# Minibinder substitutions at the LTD domain of lamin tail domain-containing protein 1

A tryptophan on a strand near the C-terminus is the landmark of this site, which also takes in isoleucines, small polar residues and several loops. The target is the LTD domain of human lamin tail domain-containing protein 1, and the binder is a 63-residue minibinder with two helices.

Target: EVGQFTSSSLGDVEIAEVNVKGLFVKLINSSLDKEMAIGDHILQQNVNGQTISLYRFLPNIVMQANSTVTVWAAASEAKHQPPSDFLWKEQDKFRASPDCITILCKPNGQAIAWYTPIH

Starting binder: MSRLEILIAAIRRFIRQFQRFLARKAAEGGPQDEEEAEQIRNAQNMLAIAQEFLRQALAEQQQ

Folding the sequences together gives this model.
Amino acid sequence: EVGQFTSSSLGDVEIAEVNVKGLFVKLINSSLDKEMAIGDHILQQNVNGQTISLYRFLPNIVMQANSTVTVWAAASEAKHQPPSDFLWKEQDKFRASPDCITILCKPNGQAIAWYTPIH
Amino acid sequence: MSRLEILIAAIRRFIRQFQRFLARKAAEGGPQDEEEAEQIRNAQNMLAIAQEFLRQALAEQQQ
Repeated sequence: EVGQFTSSSLGDVEIAEVNVKGLFVKLINSSLDKEMAIGDHILQQNVNGQTISLYRFLPNIVMQANSTVTVWAAASEAKHQPPSDFLWKEQDKFRASPDCITILCKPNGQAIAWYTPIH
Repeated sequence: MSRLEILIAAIRRFIRQFQRFLARKAAEGGPQDEEEAEQIRNAQNMLAIAQEFLRQALAEQQQ
């Protein structure tokens, strides 16, 4: 109902969900046979054009075909268990409000996937 | 609404948010410090990429 979002992507890696309580962001690689390098990629959140948070994956992280990766906020109390689960200790919660766009970017800042409100 | 129409609408909202931000900053007289200048450059980059993605999505719709 309120706060519905849609995912858009230039490729096979998408932002599948930003948890409504702000506990995690989940990425999915929907390719059945191609892995995707996400090392040094940037997950940012933006409100009204302004970046409000920015998480950078460590180098050499690869998403396998048909797999998910979850970045957990500190409030989740999740365990850091690469390659599927990354704990971001510096961020208490992700912003899940309908005014927030979540964006996955290449290391050079080029946006490749978006998670935006529908209305 | 079709899946392509939903995608296009989402891209347009993305574009409008960055356009409004840039217009607001221009009305304020431009960046006031390096952090704000960085935010403006980020918004310009996001806008350019989203506009290209919109062009591609619209082209697919018109086939």

All structures, and the effect of every sequence change, are computed predictions rather than measurements. Each mutant is made from the current lead, the best design so far, and ranked against it.

## Side chains along the two binder helices

The first mutant changes binder Arg24 to Glu in helix 1. The starting design has no reliably modelled position on the target, so none of its residues has assignable contacts. With this substitution in the current lead, predicted binding is weakened. The mutant cannot be placed either, which leaves the cost of reversing the charge unexplained.

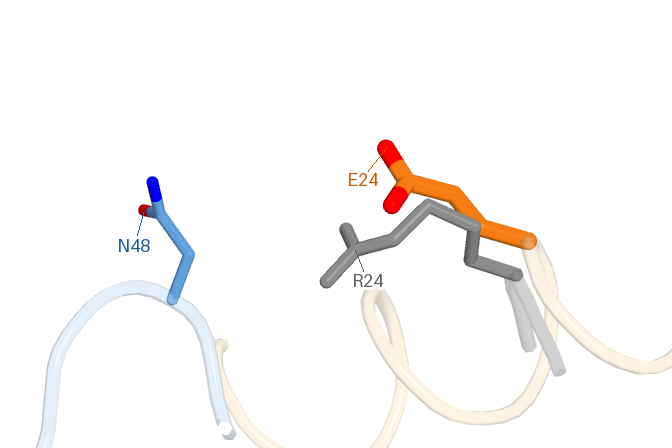
Binder Arg24 to Glu with target Asn48, showing the old side chain in gray, the new one in orange and the target residue in blue. Only one of the repeated predictions is pictured each time, with dashes for its possible hydrogen bonds; the text goes by what most predictions agree on, which may be fewer bonds.

In helix 2, binder Ile49 to Leu moves the branch point of a hydrophobic side chain. Predicted affinity declines from that of the current lead. Leucine generally suits a helix better than isoleucine, but here that is not enough to produce a defined complex.

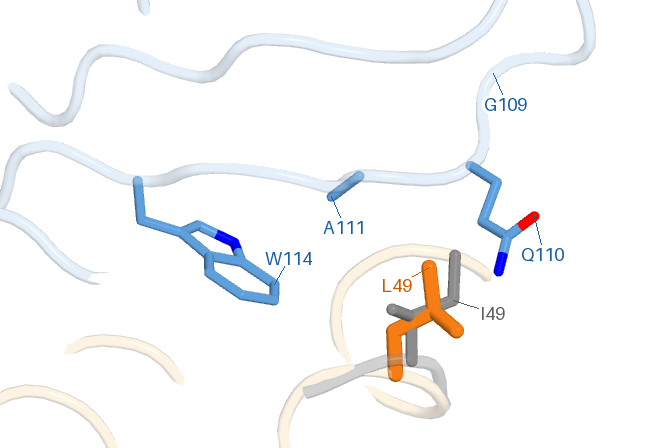
Binder Ile49 to Leu, with target Gly109, Gln110, Ala111 and Trp114.

Binder Arg13 to Ser replaces a long, positive side chain in helix 1 with a short, neutral one. The substitution undermines the modelled interaction. Docking remains uncertain, though serine's low helix propensity is one possible cause.

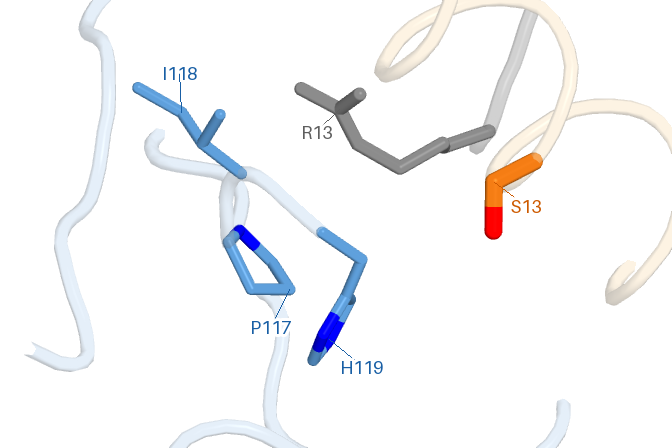
Binder Arg13 to Ser, with target Pro117, Ile118 and His119.

Binder Asn45 to Thr trades an amide in helix 2 for a branched side chain bearing a hydroxyl. When it enters the current lead, binding is predicted to weaken. There are no dependable contacts to show why.

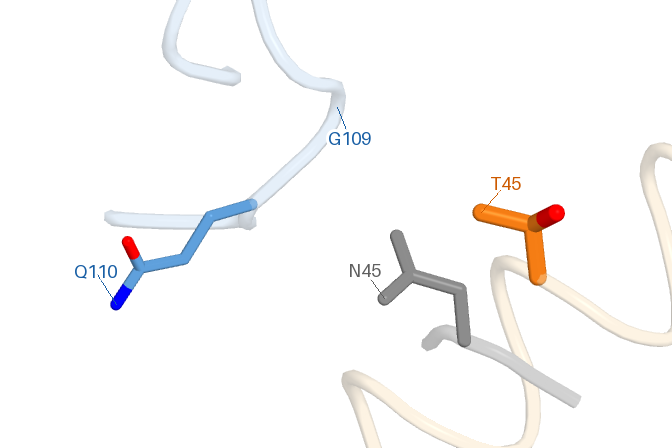
Binder Asn45 to Thr, with target Gly109 and Gln110.

Binder Phe21 to His puts a smaller, more polar ring on helix 1. Expected affinity falls below that of the current lead. The loss of hydrophobic surface may matter, although the histidine's partners cannot be identified.

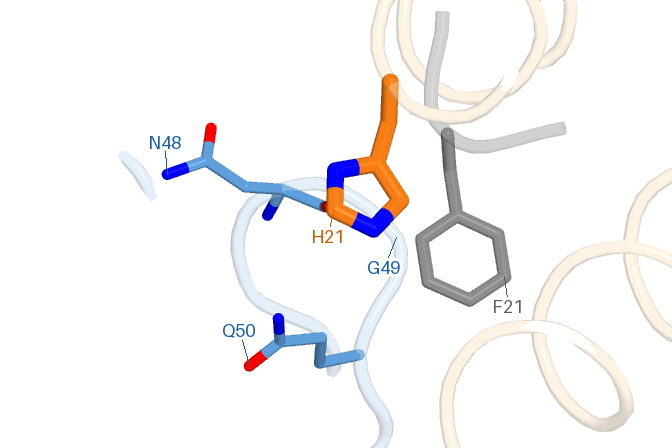
Binder Phe21 to His, with target Asn48, Gly49 and Gln50.

The next mutant combines binder Phe18 to Tyr and Arg24 to Ser in helix 1 with Asn42 to Ser in helix 2. Together they undermine the predicted interaction. The complex stays unresolved, and the effect of the added ring hydroxyl cannot be separated from that of the shortened polar side chains.

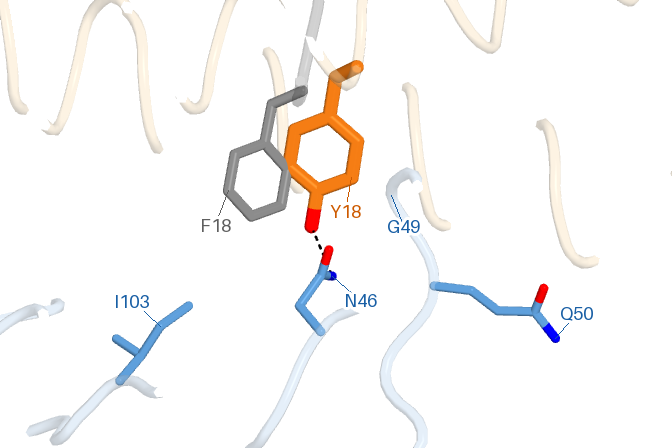
Binder Phe18 to Tyr, with target Asn46, Gly49, Gln50 and Ile103.

Binder Phe21 to Thr removes the ring at that position altogether. With threonine in place, modelled binding is weaker than in the current lead. No clear binding mode emerges, but the histidine and threonine results both fit a preference for a large, nonpolar side chain.

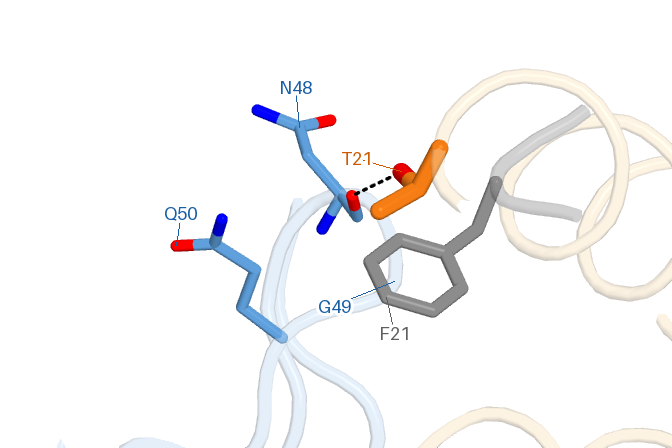
Binder Phe21 to Thr, with target Asn48, Gly49 and Gln50.

Binder Met46 to Leu exchanges a flexible hydrophobic residue in helix 2 for a branched one of similar size. Predicted affinity is about level with the current lead, which is retained. The model still cannot seat the binder, and the similar bulk may be why little changes.

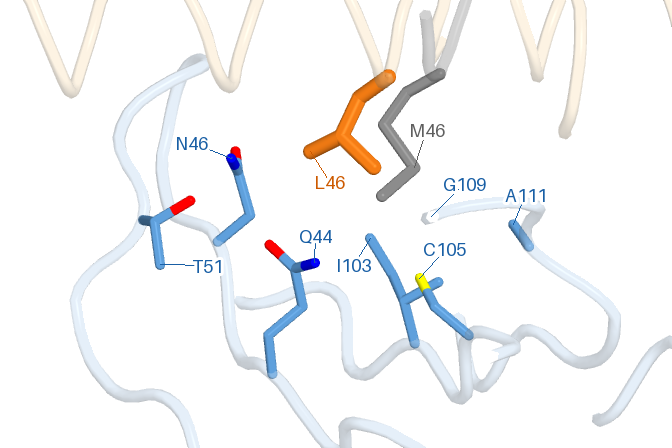
Binder Met46 to Leu, with target residues including Gln44, Ile103 and Ala111.

Binder Gln39 to Thr shortens a polar side chain early in helix 2. The computed interaction suffers as a result. Threonine is less favorable in helices, but there is no trustworthy interface against which to check that explanation.

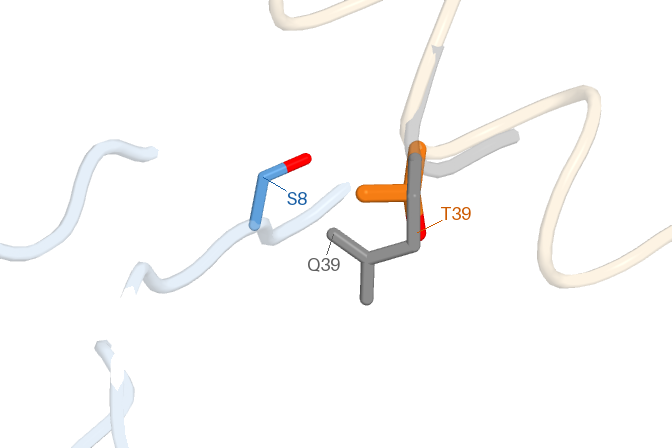
Binder Gln39 to Thr, with target Ser8 and the old binder laid onto the new pose.

Binder Asn45 to Asp keeps the side chain's shape and adds a negative charge. Introduced into the current lead, it weakens predicted binding. Placement is again uncertain, but since threonine also ranks lower, the neutral amide may be useful here. The starting design remains the current lead.

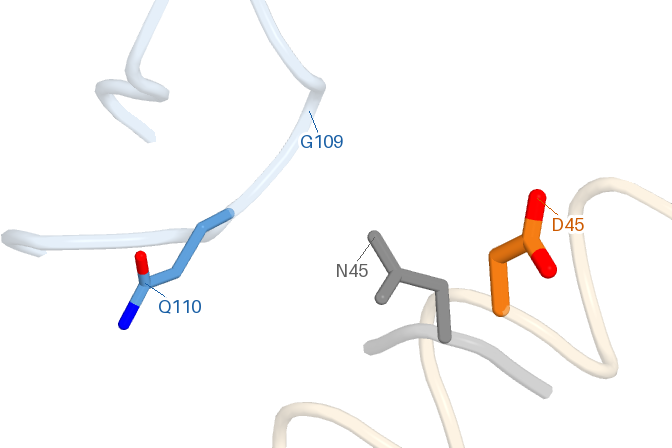
Binder Asn45 to Asp, with target Gly109 and Gln110.

## The surface around target Leu10 and Trp114

Binder Leu7 to Arg in helix 1 comes together with Ile49 to Leu and Gln56 to Arg in helix 2, all at positions without established contacts. Predicted affinity improves greatly over the current lead. This mutant takes its place, and all three substitutions carry forward.

The binder now has a defined position. Its Leu49 lies against target Leu10, Ala111, Ile112, Ala113 and Trp114, a nonpolar patch well suited to leucine. Binder Arg56 rests on target Leu10, while binder Arg7 makes no consistent contact. Since Ile49 to Leu alone ranks lower than the start, the gain appears to need one or both arginine substitutions, and no single change can take the credit.

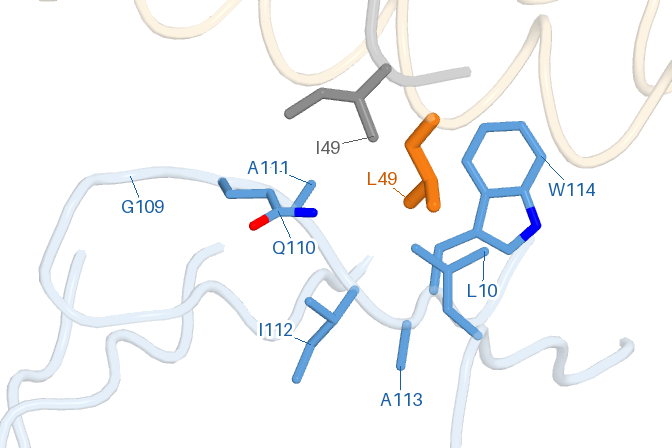
Binder Ile49 to Leu, with target Leu10 and the stretch from Gly109 to Trp114.

Binder Phe53 to Ala removes a helix 2 ring that covers target Ser8, Ser9, Leu10 and Trp114. This severely undermines the predicted interaction, and the current lead stands. Of those partners, Ala53 keeps only Trp114.

Helix 1 contacts shift too. Binder Phe14 loses target Thr116 and Pro117, and binder Phe18 loses target Ile101, while binder Ile6 gains target Thr6 and binder Arg13 gains target Pro117 and Ile118. The ring probably steadies the binder by bridging the target's N-terminal segment and its tryptophan, a span too wide for a methyl group.

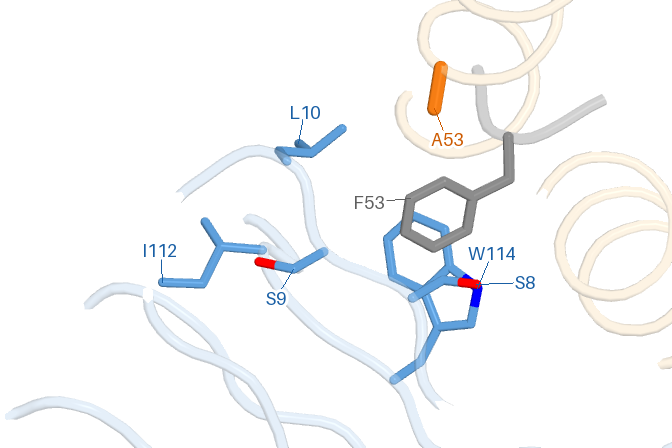
Binder Phe53 to Ala, with target Ser8, Ser9, Leu10, Ile112 and Trp114.

## Target Ile101, Ile103 and the Gly49 loop

The next mutant joins binder Phe14 to Ile, Phe21 to Tyr and Gln39 to Leu. In the current lead, Phe14 contacts target Ile101, Trp114, Thr116 and Pro117, and Phe21 lies over target Gly49 and Gln50. Gln39 touches target Gln50 and Thr51 and hydrogen bonds to the latter's backbone.

With these substitutions, predicted binding is far weaker, and none is kept. The binder no longer docks convincingly. Leucine cannot make the glutamine's hydrogen bond, isoleucine lacks a broad ring, and tyrosine adds polarity, so any of the three could contribute.

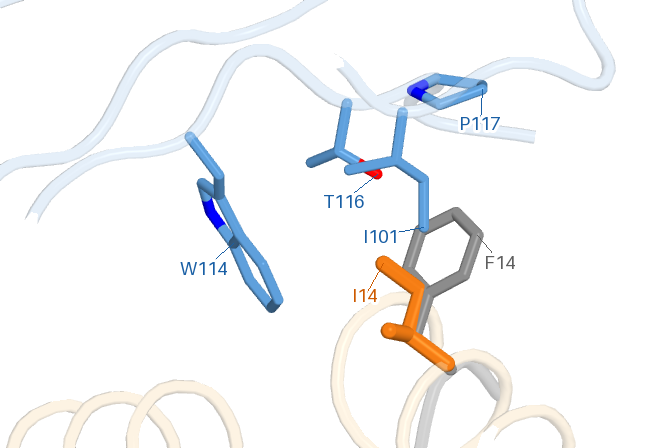
Binder Phe14 to Ile, with target Ile101, Trp114, Thr116 and Pro117.

Binder Ala50 to Leu enlarges a helix 2 residue that sits against target Trp114. Computed affinity rises, and the mutant becomes the current lead. Leu50 itself only grazes target Ile101, so its own contacts hardly explain the gain.

Elsewhere, binder Arg7 and Ala10 reach target Trp114, and binder Arg13 leaves target His119 and hydrogen bonds to the backbone of target Pro98. Binder Phe14 gives up target Trp114 and Pro117. The added bulk may help by adjusting how helix 1 meets the target.

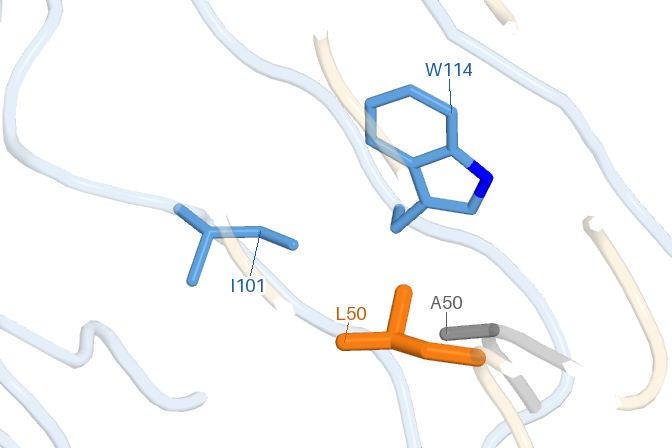
Binder Ala50 to Leu, with target Ile101 and Trp114.

Binder Phe18 to His, Gln39 to Val and Arg56 to Phe are tried together. Beforehand, Phe18 touches target Asn46 and Gly49, Gln39 contacts target Thr51 and hydrogen bonds to its backbone, and Arg56 leans on target Leu10. The combination strongly undermines the modelled interaction, so the current lead is unchanged.

No reliable complex remains. Both this mutant and the one containing Gln39 to Leu remove the same hydrogen-bonding amide, but both also alter helix 1 phenylalanines, so the cause is not isolated.

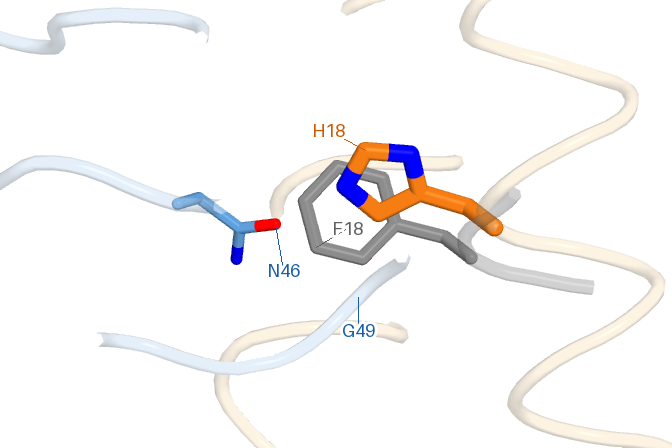
Binder Phe18 to His, with target Asn46 and Gly49.

Binder Met46 to Val shortens a side chain that contacts target Ile103 and Ala111. When it is introduced into the current lead, predicted binding improves, and the substitution is kept. Val46 retains only target Ile103.

Nearby, binder Asn45 gains a hydrogen bond to the backbone of target Gly109, and binder Leu49 regains target Ile112 and Ala113 while leaving Gln110. Binder Arg7 and Ala10 lose target Trp114. A compact residue plausibly lets helix 2 settle more snugly. That would fit the neutral result for the larger leucine, although leucine is tested only in the starting design.

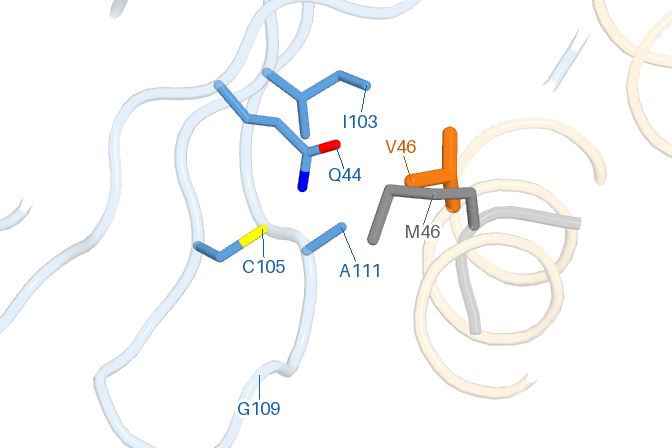
Binder Met46 to Val, with target Gln44, Ile103, Cys105, Gly109 and Ala111.

## The whole interface

The best design carries Leu7 to Arg, Met46 to Val, Ile49 to Leu, Ala50 to Leu and Gln56 to Arg. It ranks far above the start, and its interface is predicted with confidence.

Final binder: MSRLEIRIAAIRRFIRQFQRFLARKAAEGGPQDEEEAEQIRNAQNVLALLQEFLRRALAEQQQ

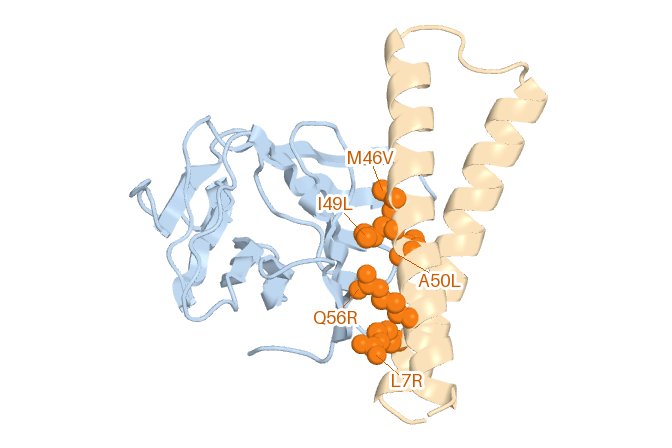
The final complex, with the target in pale blue, the binder in pale orange and side chains that differ from the start as orange spheres.

The predictions favor hydrophobic coverage of target Trp114 and its neighbors. On binder helix 2, this means a large ring at position 53 reaching target Ser8 through Leu10, and leucine at 49 along target Ala111 through Trp114, the latter favored only in designs that also carry Arg7 and Arg56. Binder Leu50 meets both target Ile101 and Trp114 in the final model, and a compact valine at 46 suits target Ile103.

On helix 1, the favored design keeps its phenylalanines. Binder Phe14 covers target Asp99, Cys100, Ile101 and Thr116, Phe18 meets target Asn46, Gly49 and Ile101, and Phe21 lies on target Gly49 and Gln50. Binder Ile6 and Ile11 add nonpolar contact with target Ile118 and Trp114, respectively. Polar side chains complete the interface, with hydrogen bonds from binder Arg13 to the target's Pro98 backbone, Asn42 to target Gln44 and Thr51, and Asn45 to the target's Gly109 backbone.

The predictions argue against shrinking binder Phe53, making Phe21 smaller and more polar, shortening Arg13, reversing the charge of Arg24, or giving up the amides of Gln39 and Asn45. They also favor leaving Phe14, Phe18 and Asn42 alone, though that evidence comes only from combined substitutions.